Shaping a minibinder against the antitoxin HigA

The starting design is a 63-residue minibinder that lays its first helix across HigA, an HTH-type transcriptional regulator and antitoxin from Arcicella. Its second helix makes lighter contact near the target's N-terminus. All structures and binding outcomes here are computed, and none has been measured.

Target: MITIIINKIKRRLDTNYLTPVAMPPSDLLRNEIKERGLKQTDLAEKLGISQPFLNCLLKEKKKVSIELAIRLEEVLDIEAEQWVKLQRLFDKIETRNKTEQSLQNLNISS

Starting design: SRLSPEAREKRIRNAIRSYGYTIGYISRASREAAGLPPYTPEEIREIAEQIVRYVFFLDEDAQ

Each step makes a few swaps in the binder and compares the result with the incumbent, the best design so far.

What does p.Arg17His + p.Tyr25Glu + p.Tyr39Ser do? Binder Arg17 forms a salt bridge with target Glu32, Tyr25 lies against target Met23 and hydrogen-bonds to Asp27, and Tyr39 grazes target Arg12. Computed binding goes down, and no reliable pose emerges. Histidine probably weakens the bridge, while glutamate would bring negative charge toward Asp27.

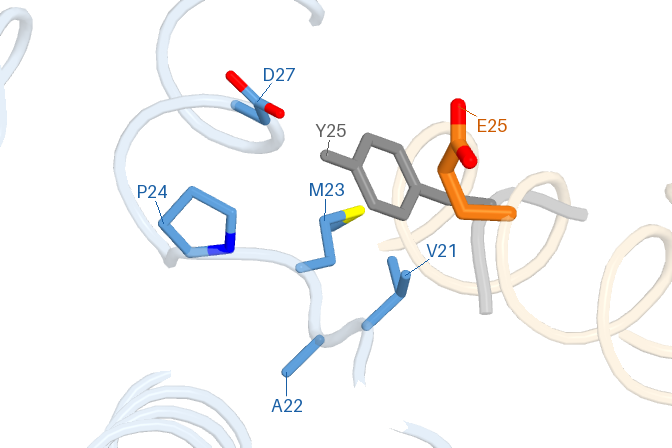
Binder p.Tyr25Glu overlaid on the starting pose by target Met23 and Asp27, with the old side chain gray, the new one orange and target residues blue. Each close-up shows one of several predicted models, with close polar atoms joined by dashes; a bond that most other predictions lack is treated as absent in the text.

How does p.Asn14Trp + p.Ala15Ile + p.Ser30Ala fare? Binder Asn14 hydrogen-bonds to the backbone of target Leu76 and Asp77, while Ala15 and Ser30 only brush the target. The variant is a poorer predicted binder with an uncertain placement. A bulky indole may be unable to reproduce the small amide's bonds.

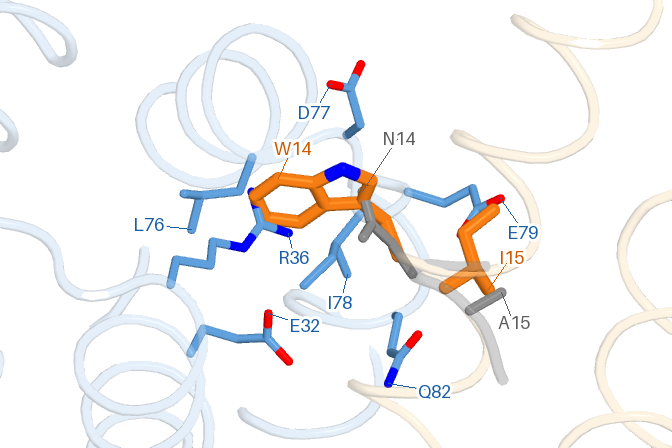
Binder p.Asn14Trp + p.Ala15Ile overlaid on the starting pose near target Leu76, Asp77 and Glu79.

What about p.Ile26Leu + p.Ala29Gly? Binder Ile26 skims target Asn16, Met23 and Leu89, and Ala29 rests on target Val21. Predicted affinity decreases, with no dependable pose. Glycine removes the contacting methyl group and may loosen the helix.

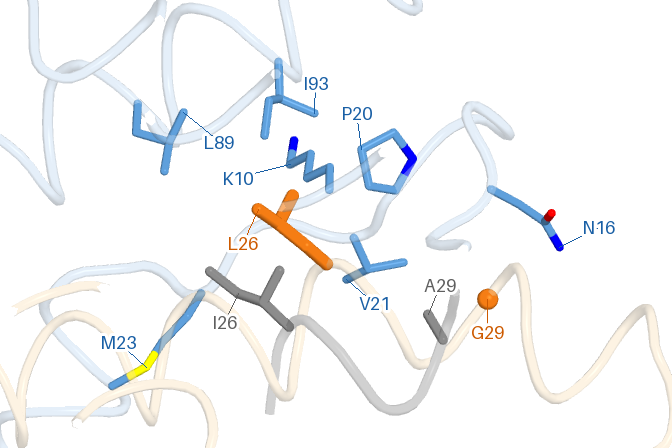
Binder p.Ile26Leu + p.Ala29Gly near target Val21, Met23 and Leu89.

Where does p.Lys10Leu + p.Ala15Met lead? Binder Lys10 pairs with target Asp77, and Ala15 sits at the edge of target Glu79. The result is a predicted loss and an unsettled pose. Leucine cannot form a salt bridge, a likely cost on this acidic loop.

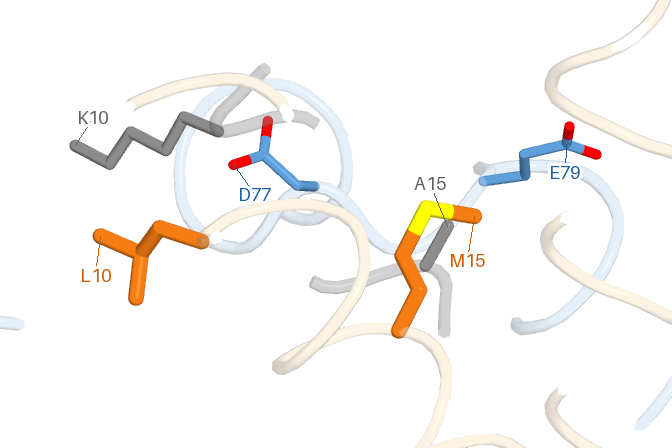
Binder p.Lys10Leu + p.Ala15Met beside target Asp77 and Glu79.

What comes of p.Ile26Leu + p.Tyr39Phe + p.Phe57Leu? Binder Ile26 and Tyr39 make only glancing contacts, and Phe57 makes no lasting one. Computed binding goes down, leaving the placement unclear. The contacts do not explain this, though both variants with Leu26 have lost.

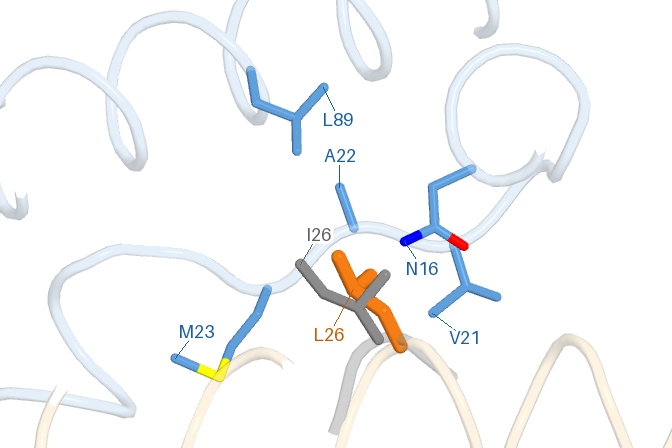
Binder p.Ile26Leu overlaid on the starting pose near target Asn16, Met23 and Leu89.

How does the complex respond to p.Arg17Leu + p.Tyr21Ser + p.Ile51Leu? Binder Arg17 bridges to target Glu32, Tyr21 covers target Met23, Leu28 and Asn31, and Ile51 meets target Ile9. Predicted affinity decreases, and no convincing pose is found. Losing a charge pair and a broad ring together probably strips away too much interface.

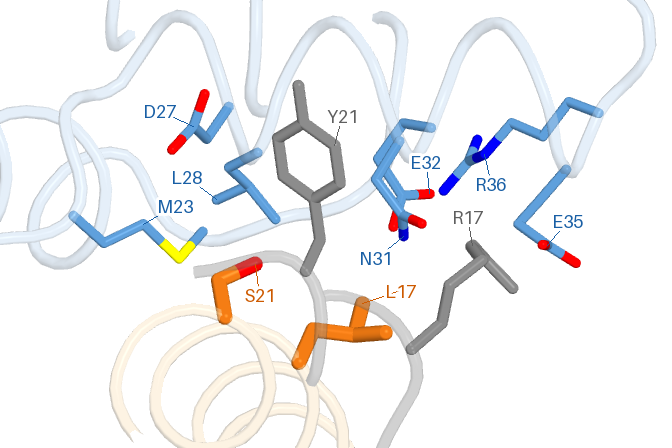
Binder p.Arg17Leu + p.Tyr21Ser by target Met23, Leu28, Asn31 and Glu32.

What happens with p.Ala15Gly + p.Tyr25Arg? Binder Ala15 hardly reaches target Glu79, whereas Tyr25 engages target Met23 and Asp27. This is a poorer predicted binder with no trustworthy pose. Arginine could in principle pair with Asp27, but the site may prefer a ring, or glycine may weaken the helix.

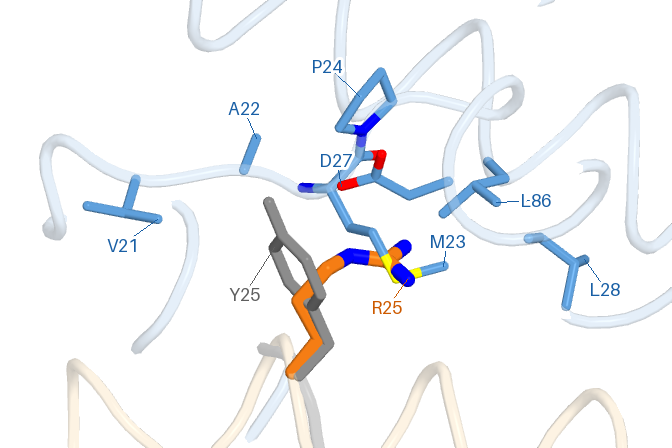
Binder p.Tyr25Arg overlaid on the starting pose by target Met23, Pro24 and Asp27.

What is the effect of p.Arg11Leu + p.Gln50Leu? Binder Arg11 forms salt bridges with target Glu73 and Asp77, while Gln50 has no regular partner. It is a predicted loss, with the docking unresolved. Again, removing positive charge from the acidic patch is the likely cause.

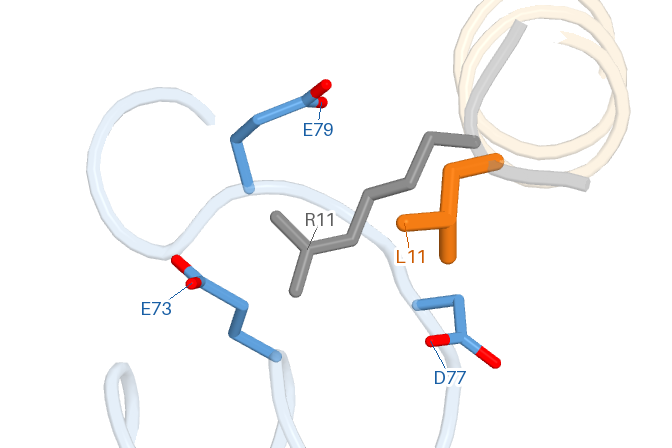
Binder p.Arg11Leu overlaid on the starting pose near target Glu73, Asp77 and Glu79.

How about p.Ser18Asn + p.Tyr25Phe + p.Phe56Tyr? Binder Ser18 touches target Leu28 and Ile78 and hydrogen-bonds to Gln82, Tyr25 bonds to target Asp27, and Phe56 grazes target Glu79. Computed binding goes down, without a firm pose. Asparagine may fit poorly between hydrophobic neighbors, and phenylalanine lacks the hydroxyl for Asp27.

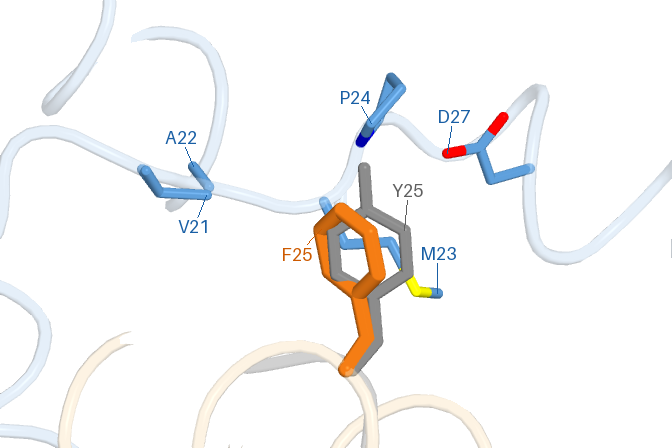
Binder p.Tyr25Phe overlaid on the starting pose by target Met23 and Asp27.

What does p.Ser18Val + p.Thr22Arg + p.Ser30Ile bring? Binder Ser18 sits among target Leu28, Ile78 and Gln82, Thr22 touches target Met23, and Ser30 brushes target Thr15, Asn16 and Thr19. Predicted affinity increases, making this the incumbent. The pose shifts: Val18 packs against target Leu28 and Gln82, Arg22 spans target Met23 and Leu86, and Ile30 finds no stable contact. Binder Arg11 trades its salt bridges for one with target Glu81, and Asn14 gains a hydrogen bond to target Glu79. Better coverage of hydrophobic surface plausibly helps, though no single swap can be credited.

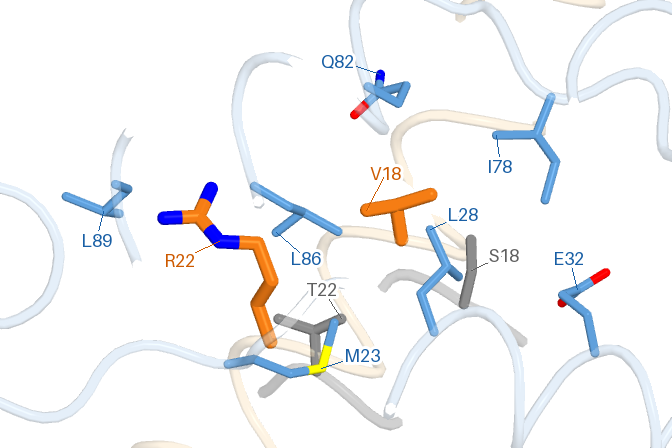
Binder p.Ser18Val + p.Thr22Arg near target Met23, Leu28, Gln82 and Leu86.

Where does p.Glu9Ala + p.Ile47Ser + p.Asp61Leu take that design? Only binder Ile47 has a consistent contact, with target Ile9. The variant is a better predicted binder and becomes the incumbent. The pose moves again, yet none of the new residues holds onto the target, so contacts offer no explanation. Shedding two negative charges might suit the acidic site.

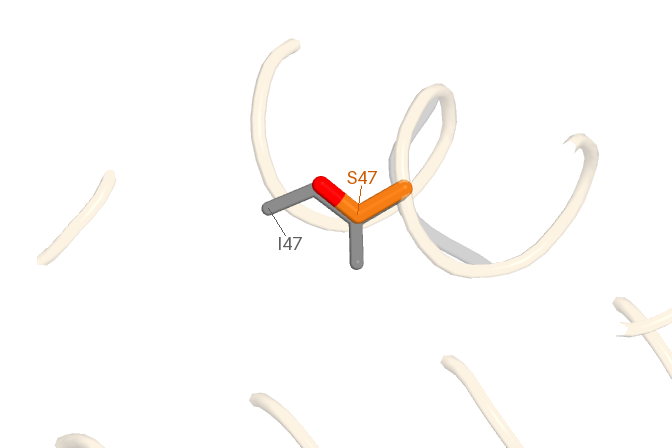
Binder p.Ile47Ser, with the old binder overlaid on the new pose and no target residue near enough to draw.

What follows from p.Tyr21Phe + p.Ile30Val? Binder Tyr21 now lies on target Met23, Leu28, Asn31 and Glu32, hydrogen-bonding to the last, while Ile30 skims target Thr19. Computed binding goes down sharply. The binder adopts a different pose, with Phe21 off the interface and Val30 grazing target Ile5. The tyrosine hydroxyl may anchor the helix, although it was not removed alone.

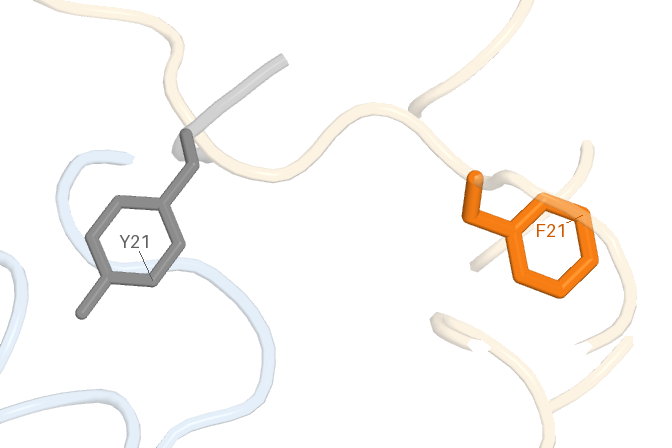
Binder p.Tyr21Phe, with the old binder overlaid on the new pose and no target residue near enough to draw.

How does p.Arg17Gln + p.Leu58Ile + p.Asp59Leu turn out? Binder Arg17 pairs with target Glu32 despite the like-charged Arg36 nearby, Leu58 touches target Ile6, and Asp59 pairs with target Lys10. The predicted loss is large, and no credible pose remains. Giving up both salt bridges is the likely reason.

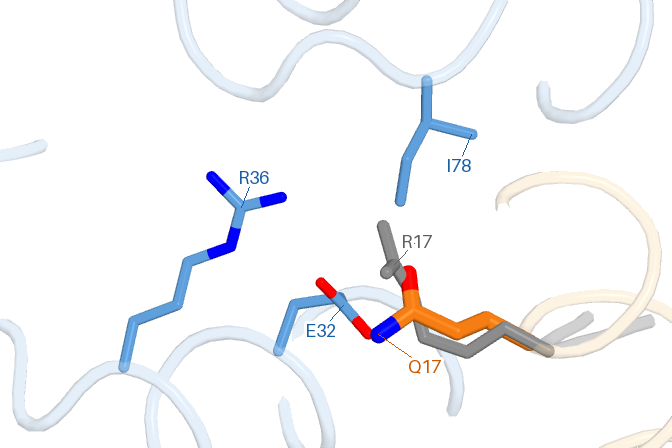
Binder p.Arg17Gln overlaid on the incumbent's pose near target Glu32 and Arg36.

What about p.Lys10Ala + p.Val18Ile? Binder Lys10 still bridges to target Asp77, and Val18 nestles against target Leu28 and Gln82. This is a far poorer predicted binder that cannot be placed with confidence. The missing charge may be enough to explain it, though isoleucine could also crowd the site.

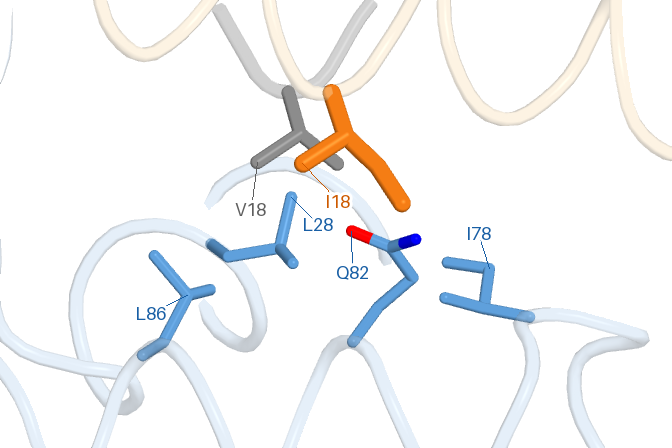
Binder p.Val18Ile among target Leu28, Ile78, Gln82 and Leu86.

What does p.Glu6Ala + p.Ala29Lys + p.Tyr39Met change? Binder Ala29 rests on target Val21, while Glu6 and Tyr39 have no persistent partners. It is a predicted gain, and all three swaps carry forward. Lys29 keeps the Val21 contact, Ala6 and Met39 stay clear, and binder Tyr19 gains a hydrogen bond to the backbone of target Leu13. A more positive net charge may contribute.

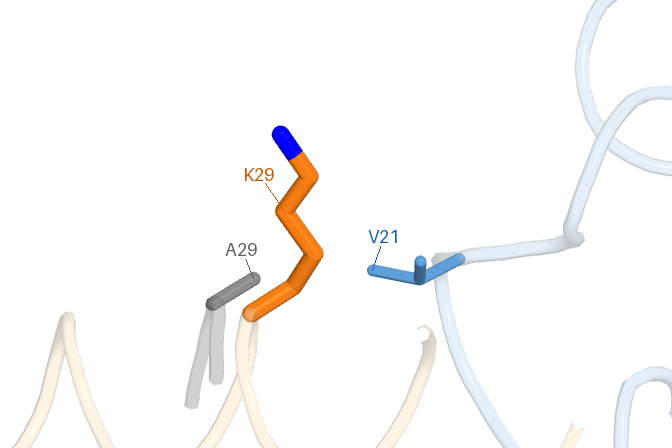
Binder p.Ala29Lys beside target Val21.

How does p.Tyr19Trp + p.Ile23Val compare? Binder Tyr19 packs against target Leu13 and hydrogen-bonds to the backbone of target Arg12 and Leu13, while Ile23 makes no regular contact. Predicted affinity increases, giving a new incumbent. Trp19 settles against target Tyr17, Val23 stays off the interface, and binder Val55 loses touch with target Leu13. Contact between the aromatic rings may outweigh the lost hydrogen bonds.

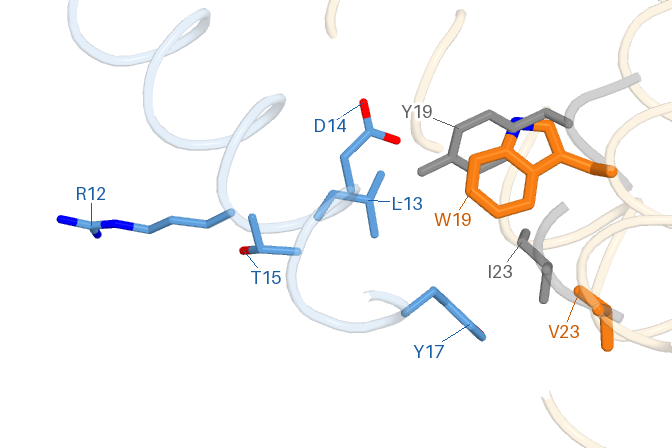
Binder p.Tyr19Trp + p.Ile23Val near target Arg12, Leu13 and Tyr17.

What happens with p.Lys10Glu + p.Asn14Gln + p.Val55Met? Binder Lys10 pairs with target Asp77, Asn14 hydrogen-bonds to target Glu79 and the Asp77 backbone, and Val55 has no stable partner. Computed binding goes down steeply. Glu10 puts like charge beside Asp77, Gln14 keeps the backbone bond but loses Glu79, and binder Arg11 lets go of target Glu81. Met55 reaches target Leu13 and Asp14, apparently too little to offset the disrupted polar contacts.

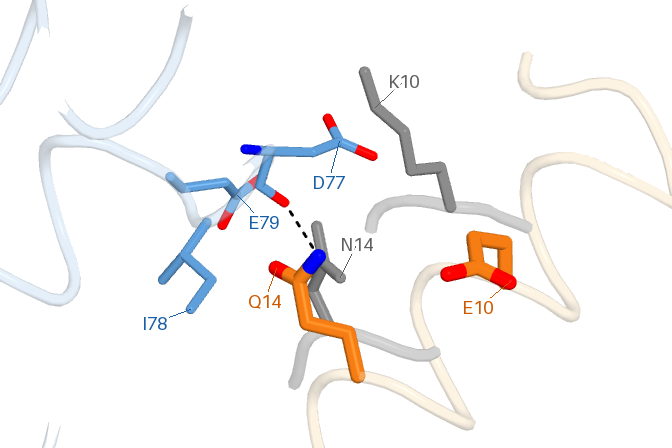
Binder p.Lys10Glu + p.Asn14Gln by target Asp77, Ile78 and Glu79.

The best design is the incumbent formed by p.Tyr19Trp + p.Ile23Val, which also carries the three earlier winning sets of swaps. It is a far better predicted binder than the start, with a confidently modelled interface.

Final design: SRLSPAARAKRIRNAIRVWGYRVGYISRKIREAAGLPPMTPEEIRESAEQIVRYVFFLDELAQ

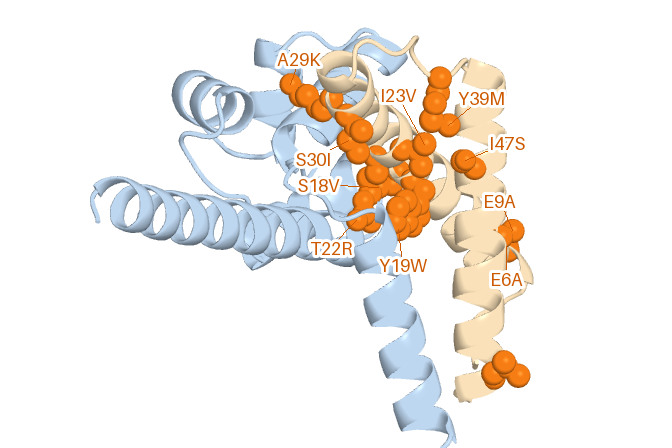
The whole final complex, with the target pale blue, the binder pale orange and side chains that differ from the start as orange spheres.

For this target, the predictions favor a first helix that meets the acidic residues with positive charge: binder Lys10 for target Asp77, Arg11 for Glu81 and Arg17 for Glu32. Between them, binder position 14 suits a short amide that can reach both target Glu79 and the Asp77 backbone.

Farther along, they favor a compact hydrophobic residue at binder position 18 against target Leu28, and tyrosines at 21 and 25 around target Met23, with Tyr21 also bonding to Glu32. Binder Trp19 on target Tyr17, and long basic side chains at 22 and 29 over target Leu86 and Val21, belong to winning combinations. On the second helix, binder Tyr54 covers target Ile9 and Leu13.

The predictions argue against neutralizing or reversing the charges at binder positions 10, 11 and 17, enlarging Asn14, replacing either central tyrosine, even with phenylalanine, or putting glycine in the first helix. Because every swap came with others, these preferences remain inferences from combinations.